The target was a phosphoglycolate phosphatase from Nitrosomonadales, possibly a single domain of it, and the starting design was a 91-residue helical minibinder. All structures and binding outcomes described here were computed; none was measured.

Target sequence: MSNIKNIKGIFFDLDGTLFDTAPELAEAVNQMLVDLNFEELDPLDIKNFIGRGADNLIRKSISLASQSSPEPFFDEGKILFQKHYILNAGLSKPYHDAEDTLKALKIKNIYLGCVTNKPKIFTDKILSQSGLSVLMDIVISGDSLEKMKPDPLQINHGCEALSLKPNQVIMVGDSSNDIEAGYAAGTFVVTVPYGYHHGDSIDSPKVDLAIKNLSELTQVVN

Starting design: MAELSEENKELLEVFKAIVKSASGSGRGRKDRRSDRRSSEERERAADFIERRIEEEPDVSFESLWKLLEEDLSPDELDEFKKAWNRFFDQI

Folding the sequences together gives this model.
């Protein structure tokens, strides 16, 4: 397809790449709203508020549910949302083809890593509860090292730990953090369209390939 | 010995993770004195939370947060809130 060849490892971002975390955010919002004595919102309405920061998500959701100004409720709501977000961390589900793709790549003798800015305590919980932890050869979280994405340190560490050269590795992600980290490390960079771009463009000359589904990776390697 | 609720176990682990993240969470290097002072303030908040949970294993998160706001100095509380909110920067 592209110039991607001689791949021995693939590193994945977690949120928006392996896992659909929008339902987790929507659940945390609705738990917050119930605690504030409001009715729950349709998760699709909440999803429309994602991507512009947590404060915006909280304010828009409270405003819709209360049909009034969110400000009297915002400070309490923020603390409640954060509590529920923490407690919901293991509830996100993998995207529909994530597990089968990872298994197929392991059969092809590709090393698998997770490189995320998410803190270790949440990363470990979501990978363990989904059953994907056993498929990973390495997991590097946001607080695992001195620096996280967009810095290449996590990716460089993963390459060293697995005795891989960066040009044998693909970094797969959904955001500019993934693109910048992979490019700076010297890996191939692959993007997915279904994740959360956080307002950033992922149409970049630093991207080697944009794929529609994770399963396309099995055709990219060897 | 009283057993912690699953919610309080998770909250305690998050508070401990926040204390640990002060020195190496990918922020790049800053003034070392500022980093050490902030870490000590967060560690005191974590110790307070741990002791409070040990005294009342079923204490609610909201009650713990209110107690933090009442017990910590303004500077200690400010540093703790900064570290806490950093965990949510990726949302």
């Amino acid at each position: 397809m592209s110039n991607i060849k001689n791949i021995k490892g693939i590193f994945f971002d977690l949120d928006g790449t392996l896992f659909d975390t929008a339902p987790e955010l929507a659940e945390a919002v609705n738990q917050m709203l119930v605690d504030l004595n409001f009715e729950e919102l349709d998760p699709l309405d909440i999803k429309n508020f994602i991507g512009r920061g947590a404060d915006n998500l909280i304010r828009k959701s409270i405003s819709l549910a209360s049909q009034s100004s969110p400000e009297p409720f915002f400070d309490e709501g923020k603390i409640l949302f954060q509590k529920h977000y923490i407690l919901n961390a293991g509830l996100s589900k993998p995207y529909h083809d994530a597990e089968d793709t990872l298994k197929a790549l392991k059969i092809k003798n590709i090393y698998l890593g997770c490189v995320t800015n998410k803190p270790k305590i949440f990363t470990d919980k979501i990978l363990s509860q989904s059953g994907l932890s056993v498929l990973m050869d390495i997991v590097i979280s946001g607080d695992s090292l001195e620096k996280m994405k967009p810095d290449p340190l996590q990716i460089n560490h993963g390459c060293e730990a697995l005795s891989l050269k960066p040009n044998q590795v693909i970094m797969v992600g959904d955001s500019s953090n993934d693109i910048e980290a992979g490019y700076a490390a010297g890996t191939f960079v692959v993007t997915v369209p279904y994740g959360y771009h956080h307002g950033d463009s992922i149409d970049s000359p630093k991207v080697d390939l944009a794929i529609k589904n994770l399963s396309e990776l099995t055709q990219v390697v060897n | 010995m009283a057993e912690l609720s699953e919610e309080n176990k998770e909250l305690l682990e998050v508070f401990k993770a926040i204390v640990k993240s002060a020195s190496g969470s990918g922020r790049g290097r800053k003034d070392r004195r500022s980093d050490r002072r902030s870490s000590e303030e967060r560690e005191r908040a974590a110790d307070f939370i741990e002791r409070r949970i040990e005294e009342e294993p079923d204490v609610s998160f909201e009650s713990l947060w209110k107690l933090l706001e009442e017990d910590l100095s303004p500077d200690e509380l400010d540093e703790f809130k900064k570290a806490w909110n950093r965990f949510f920067d990726q949302i």

The binder lay across the target helix running through I79, Q82, K83, Y85, I86 and L87, and reached a neighboring patch around P119 and F122. Its first helix supplied E7, E10 and V14, and its third F61, E62 and W65. The fourth contributed W84, N85, F87, F88 and Q90, followed by the terminal I91. This design was the first template, the running best on which each variant was built and against which it was compared.

## Variant 1: E10→A, R52→T, Q90→M

In the binder's first helix, E10 touched target L87 and formed a salt bridge with K125. R52, in the second, had no stable contact, while Q90 rested against target N117. Predicted binding was improved, and this variant became the template.

A10 only grazed target I86 and T52 made no lasting contact, but M90 settled against P119, G142, D143 and M148. Binder V14 also reached target I121, and I91 reached P119 and F122. A flexible, nonpolar methionine plausibly suited these loops, although no mutation was tested separately.

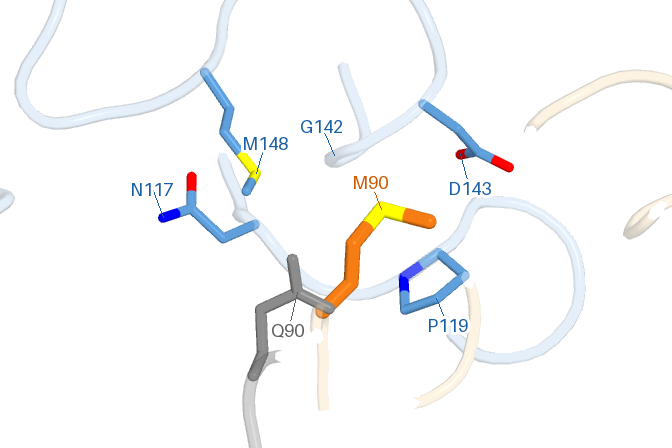
Q90→M near target N117, P119, G142, D143 and M148, with the old side chain overlaid in gray, the new one in orange and target residues in blue. Dashes in these pictures mark polar contacts in a single prediction; the text goes by what most predictions agree on, which may be fewer bonds.

## Variant 2: L11→Y, E56→Q

Binder L11, in the first helix, leaned on target I86; E56 sat in a loop without a stable contact. The calculation favored the pair, and both were carried forward.

Y11 spanned target K83, I86 and L87, whereas Q56 stayed off the interface. The ring probably covered more of this greasy surface than leucine had, though a contribution from Q56 could not be excluded.

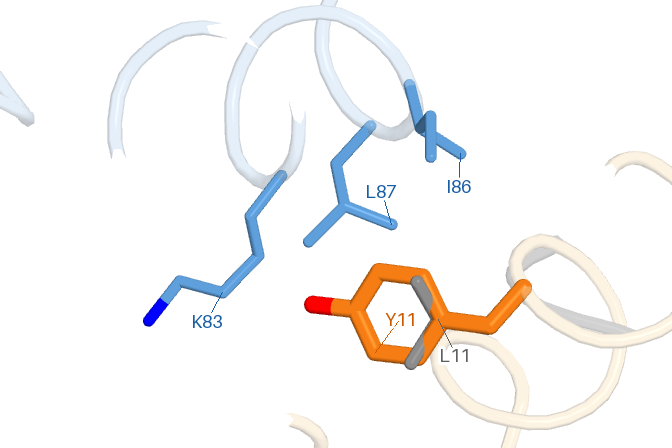
L11→Y beside target K83, I86 and L87.

## Variant 3: F61→W

F61, in the binder's third helix, lay against target I79 and K83. The tryptophan variant was a poorer predicted binder and was dropped.

W61 kept K83 but traded I79 for I86. Binder D89 gained a salt bridge with target K78 while approaching the like-charged D55. The larger ring may have fitted less well over I79.

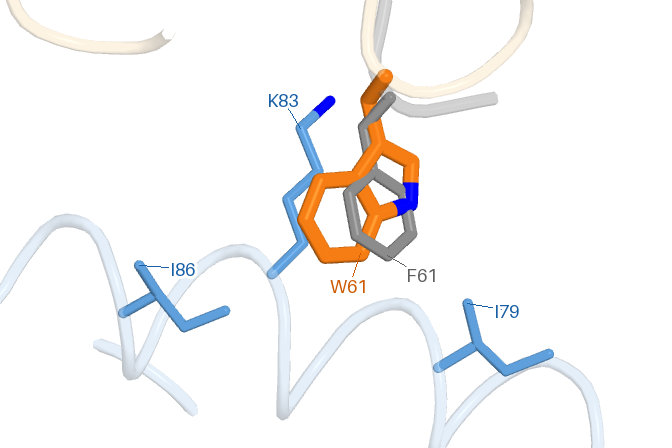
F61→W with target I79, K83 and I86.

## Variant 4: A10→Y

Binder A10 only brushed target I86 and L87. With tyrosine there, predicted binding was essentially unchanged, so alanine stayed.

Y10 met target I86, I121 and K125. The position evidently had room for a ring, but the added contact brought no computed benefit.

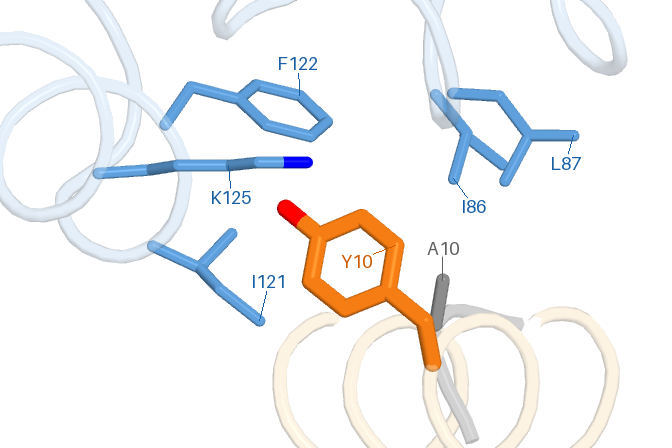
A10→Y among target I86, L87, I121, F122 and K125.

## Variant 5: F88→W

On the binder's fourth helix, F88 nestled among target Q82, I86 and F122. Predicted affinity held about level, and the template was retained.

W88 preserved those contacts and added Y85, suggesting that either aromatic ring could cover this patch adequately.

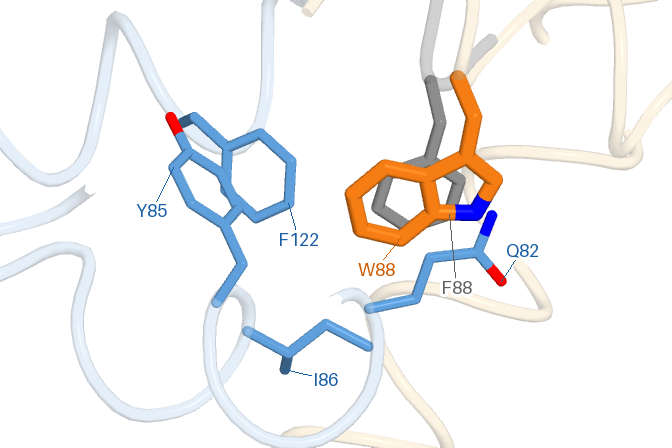
F88→W against target Q82, Y85, I86 and F122.

## Variant 6: E62→M

E62, in the binder's third helix, formed a salt bridge with target K83. The calculation neither favored nor disfavored methionine, and it was not adopted.

M62 lay against target I79 and L80 instead. Nonpolar contact may have roughly offset the lost charge pair.

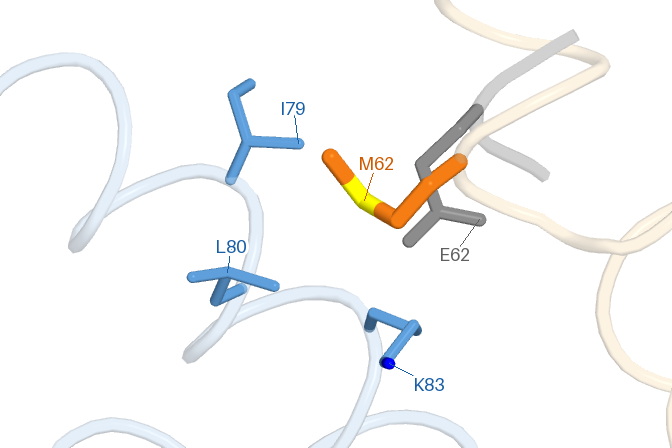
E62→M near target I79, L80 and K83.

## Variant 7: S5→P

S5, at the start of the binder's first helix, had no persistent contact with the target. Proline was predicted to boost binding and entered the template.

P5 made no lasting contact either, but binder E3 gained a salt bridge with target K83, and N85 a hydrogen bond to Q82. Proline restricts the backbone and may have steadied the N-terminus near K83.

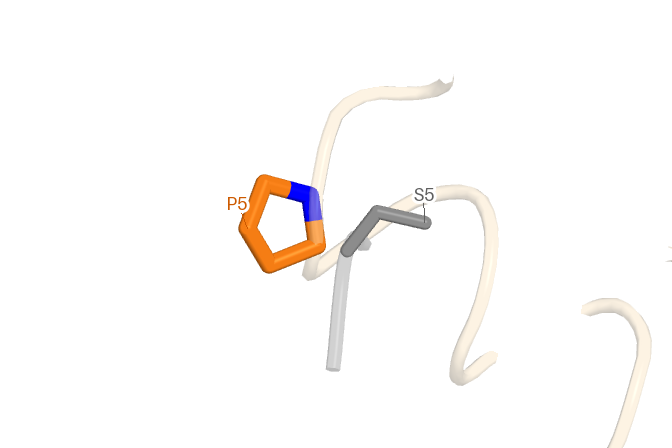
S5→P, with no target residue close enough to be drawn.

## Variant 8: F87→L

Binder F87, in the fourth helix, sat against target P119 and F122. Predicted affinity decreased, so phenylalanine was kept.

L87 touched the same residues. Binder W84 gained contact with target I86 and F88 with Y85, but the E3–K83 salt bridge disappeared. A flat aromatic face probably matched the proline and phenylalanine rings better than a branched chain did.

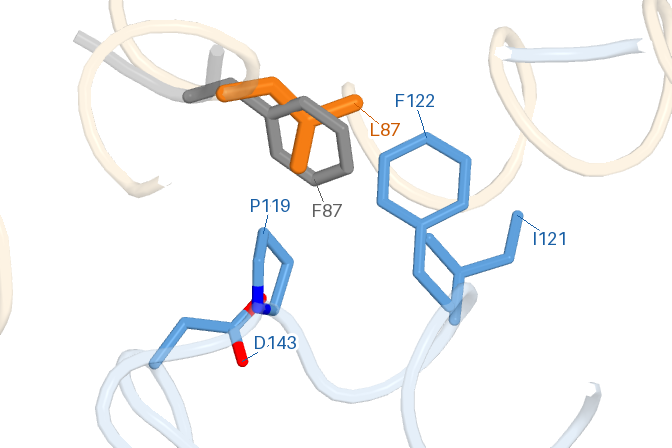
F87→L beside target P119, I121, F122 and D143.

## Variant 9: E54→R, F87→L, I91→L

E54, in the binder's second helix, lacked a stable contact. F87 touched target P119 and F122, and the terminal I91 touched Y85 and F122. The combination was disfavored by the calculation and set aside.

R54 remained off the interface, binder L87 added target I121, and L91 exchanged F122 for F81. The E3 salt bridge was again lost. F87→L had lowered predicted affinity alone and might have accounted for this result.

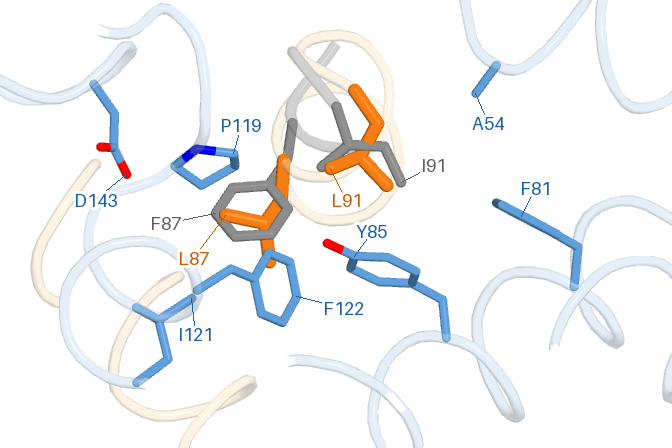
I91→L and F87→L with target A54, F81, Y85, P119, I121 and F122.

## Variant 10: E13→D, F87→V, F88→L

E13, in the binder's first helix, skimmed target I121. F87 contacted P119 and F122, and F88 contacted Q82, I86 and F122. Predicted binding was sharply reduced, leaving the template in place.

D13 still skimmed I121, but V87 lost F122 and L88 lost I86. The E3 salt bridge broke, and binder D89 neared target D55. Shrinking both neighboring aromatics likely left the hydrophobic patch poorly covered, though the individual effects were not separated.

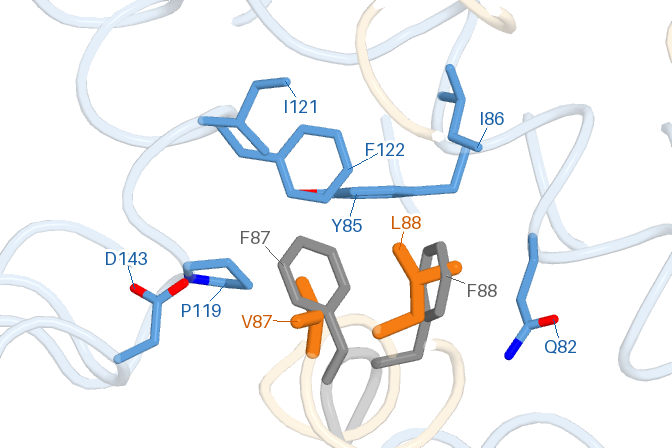
F88→L and F87→V near target Q82, Y85, I86, P119, I121 and F122.

## Variant 11: D89→N

D89, in the binder's fourth helix, made no consistent contact with the target. The asparagine variant was a much poorer predicted binder and was discarded.

N89 had no target partner either, yet binder E3 lost target K83, Y11 lost I86, and N85 lost its hydrogen bond to Q82. F87 gained I121. The contacts did not explain why removing this charge had such distant effects.

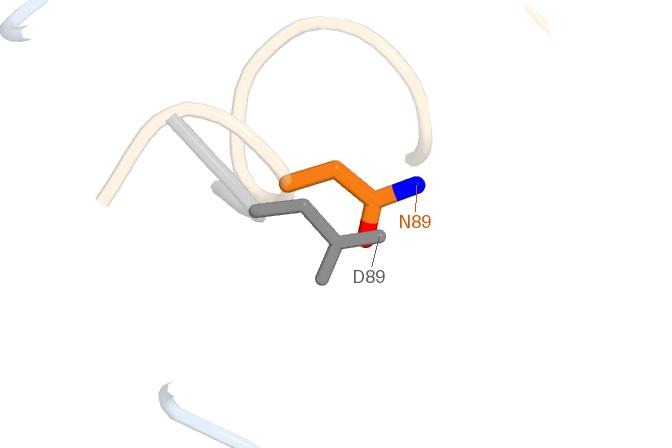
D89→N, with no target residue near enough to show.

## Variant 12: A2→K

A2 lay in the binder's N-terminal loop without a regular target partner. Predicted binding stayed about the same, as did the template.

K2 found no partner, which fitted the neutral result. Binder D89 moved near target D55 without an evident net cost.

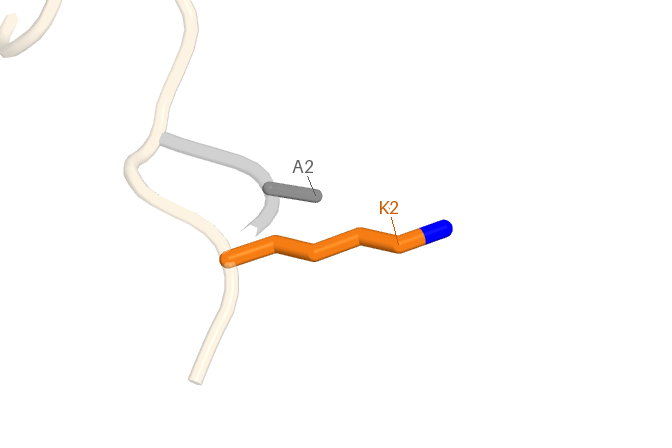
A2→K, with no target residue within drawing range.

## Variant 13: F87→L, I91→L

Binder F87 rested on target P119 and F122, and I91 on Y85 and F122. The two leucines were predicted to diminish binding and were not retained.

Binder L87 held only P119, while L91 turned toward target L25, F81 and Y85. V14 also lost F122, M90 lost P119, and E3 lost K83. Poorer coverage of F122 was a plausible cause, although the effect of I91→L alone remained unknown.

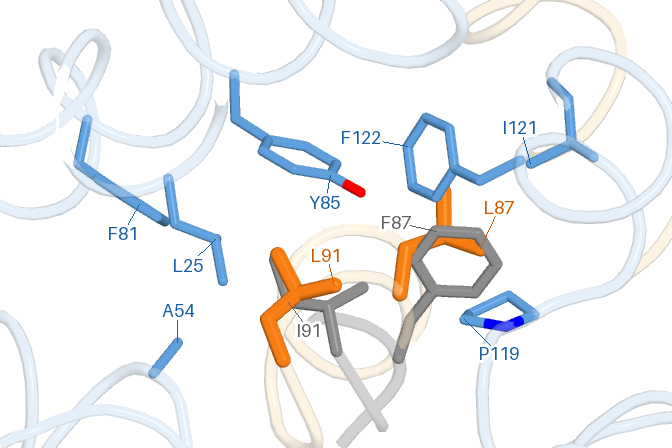
I91→L and F87→L among target L25, A54, F81, Y85, P119, I121 and F122.

## Variant 14: F61→H

Binder F61 covered target I79 and K83. Histidine decreased predicted affinity and was not carried forward.

H61 made no stable contact. Nearby, binder E62 lost its salt bridge with K83 and W65 lost I79. A smaller, more polar ring probably suited this surface poorly; with the tryptophan result, this suggested that both size and hydrophobicity mattered.

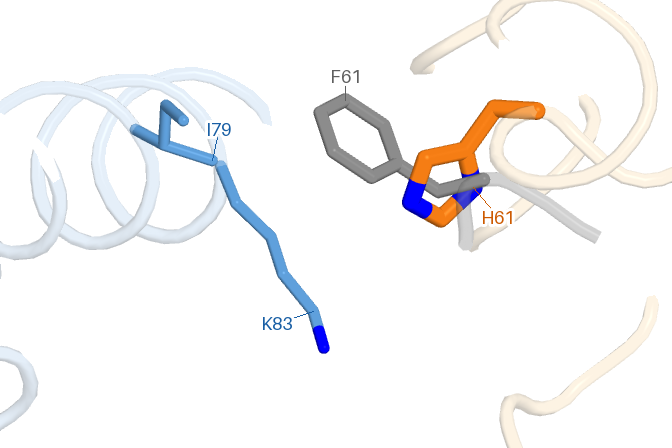
F61→H next to target I79 and K83.

## Variant 15: N85→D, F87→L

In the binder's fourth helix, N85 hydrogen-bonded to target Q82, and F87 lay against P119 and F122. The calculation disfavored this variant, and the template stood.

D85 only grazed target K78 and Q82. Binder L87 kept P119 and F122, but the E3 salt bridge was lost. The missing hydrogen bond may have contributed, although F87→L had already been unfavorable alone.

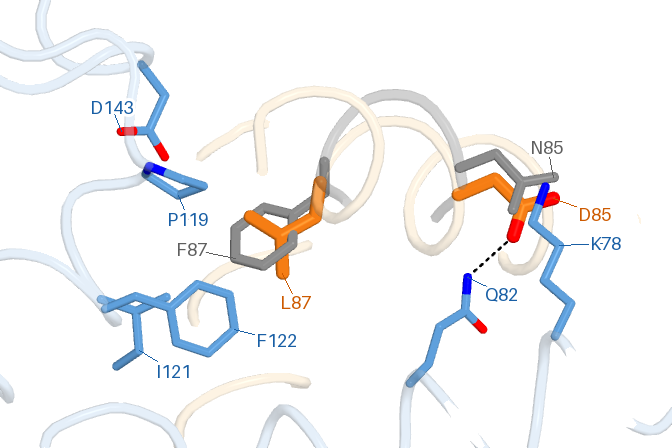
F87→L and N85→D with target K78, Q82, P119, I121, F122 and D143.

## The final design

Variant 7 was the best overall, carrying S5→P, E10→A, L11→Y, R52→T, E56→Q and Q90→M. It was a far better predicted binder than the start, and its interface was modelled with confidence.

Final design: MAELPEENKAYLEVFKAIVKSASGSGRGRKDRRSDRRSSEERERAADFIERTIEEQPDVSFESLWKLLEEDLSPDELDEFKKAWNRFFDMI

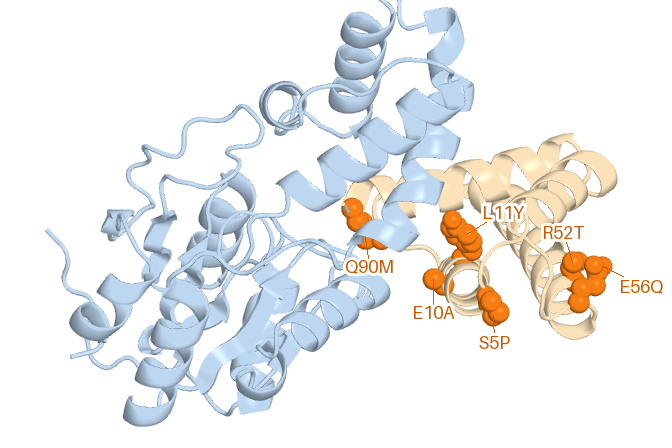
The whole final complex, with the target in pale blue, the binder in pale orange and side chains differing from the start as orange spheres.

## What the predictions favored

The predictions favored broad nonpolar coverage of target I79, I86, L87, P119 and F122. Binder positions 61 and 87 did best with phenylalanine, and position 88 accepted phenylalanine or tryptophan. Y11 over the target helix and M90 against the loops belonged to favored combinations, with V14, W65 and I91 completing the hydrophobic face.

Polar contacts came from binder W84 and N85 to target Q82, and from E3 and E62 to K83, although methionine served about equally at 62. Away from direct contact, the calculation preferred proline at 5 and aspartate at 89.

The predictions argued against leucine at 87, shrinking 87 and 88 together, tryptophan or histidine at 61, and asparagine at 89. Extra bulk at 10 or 88 added contacts without improving predicted binding.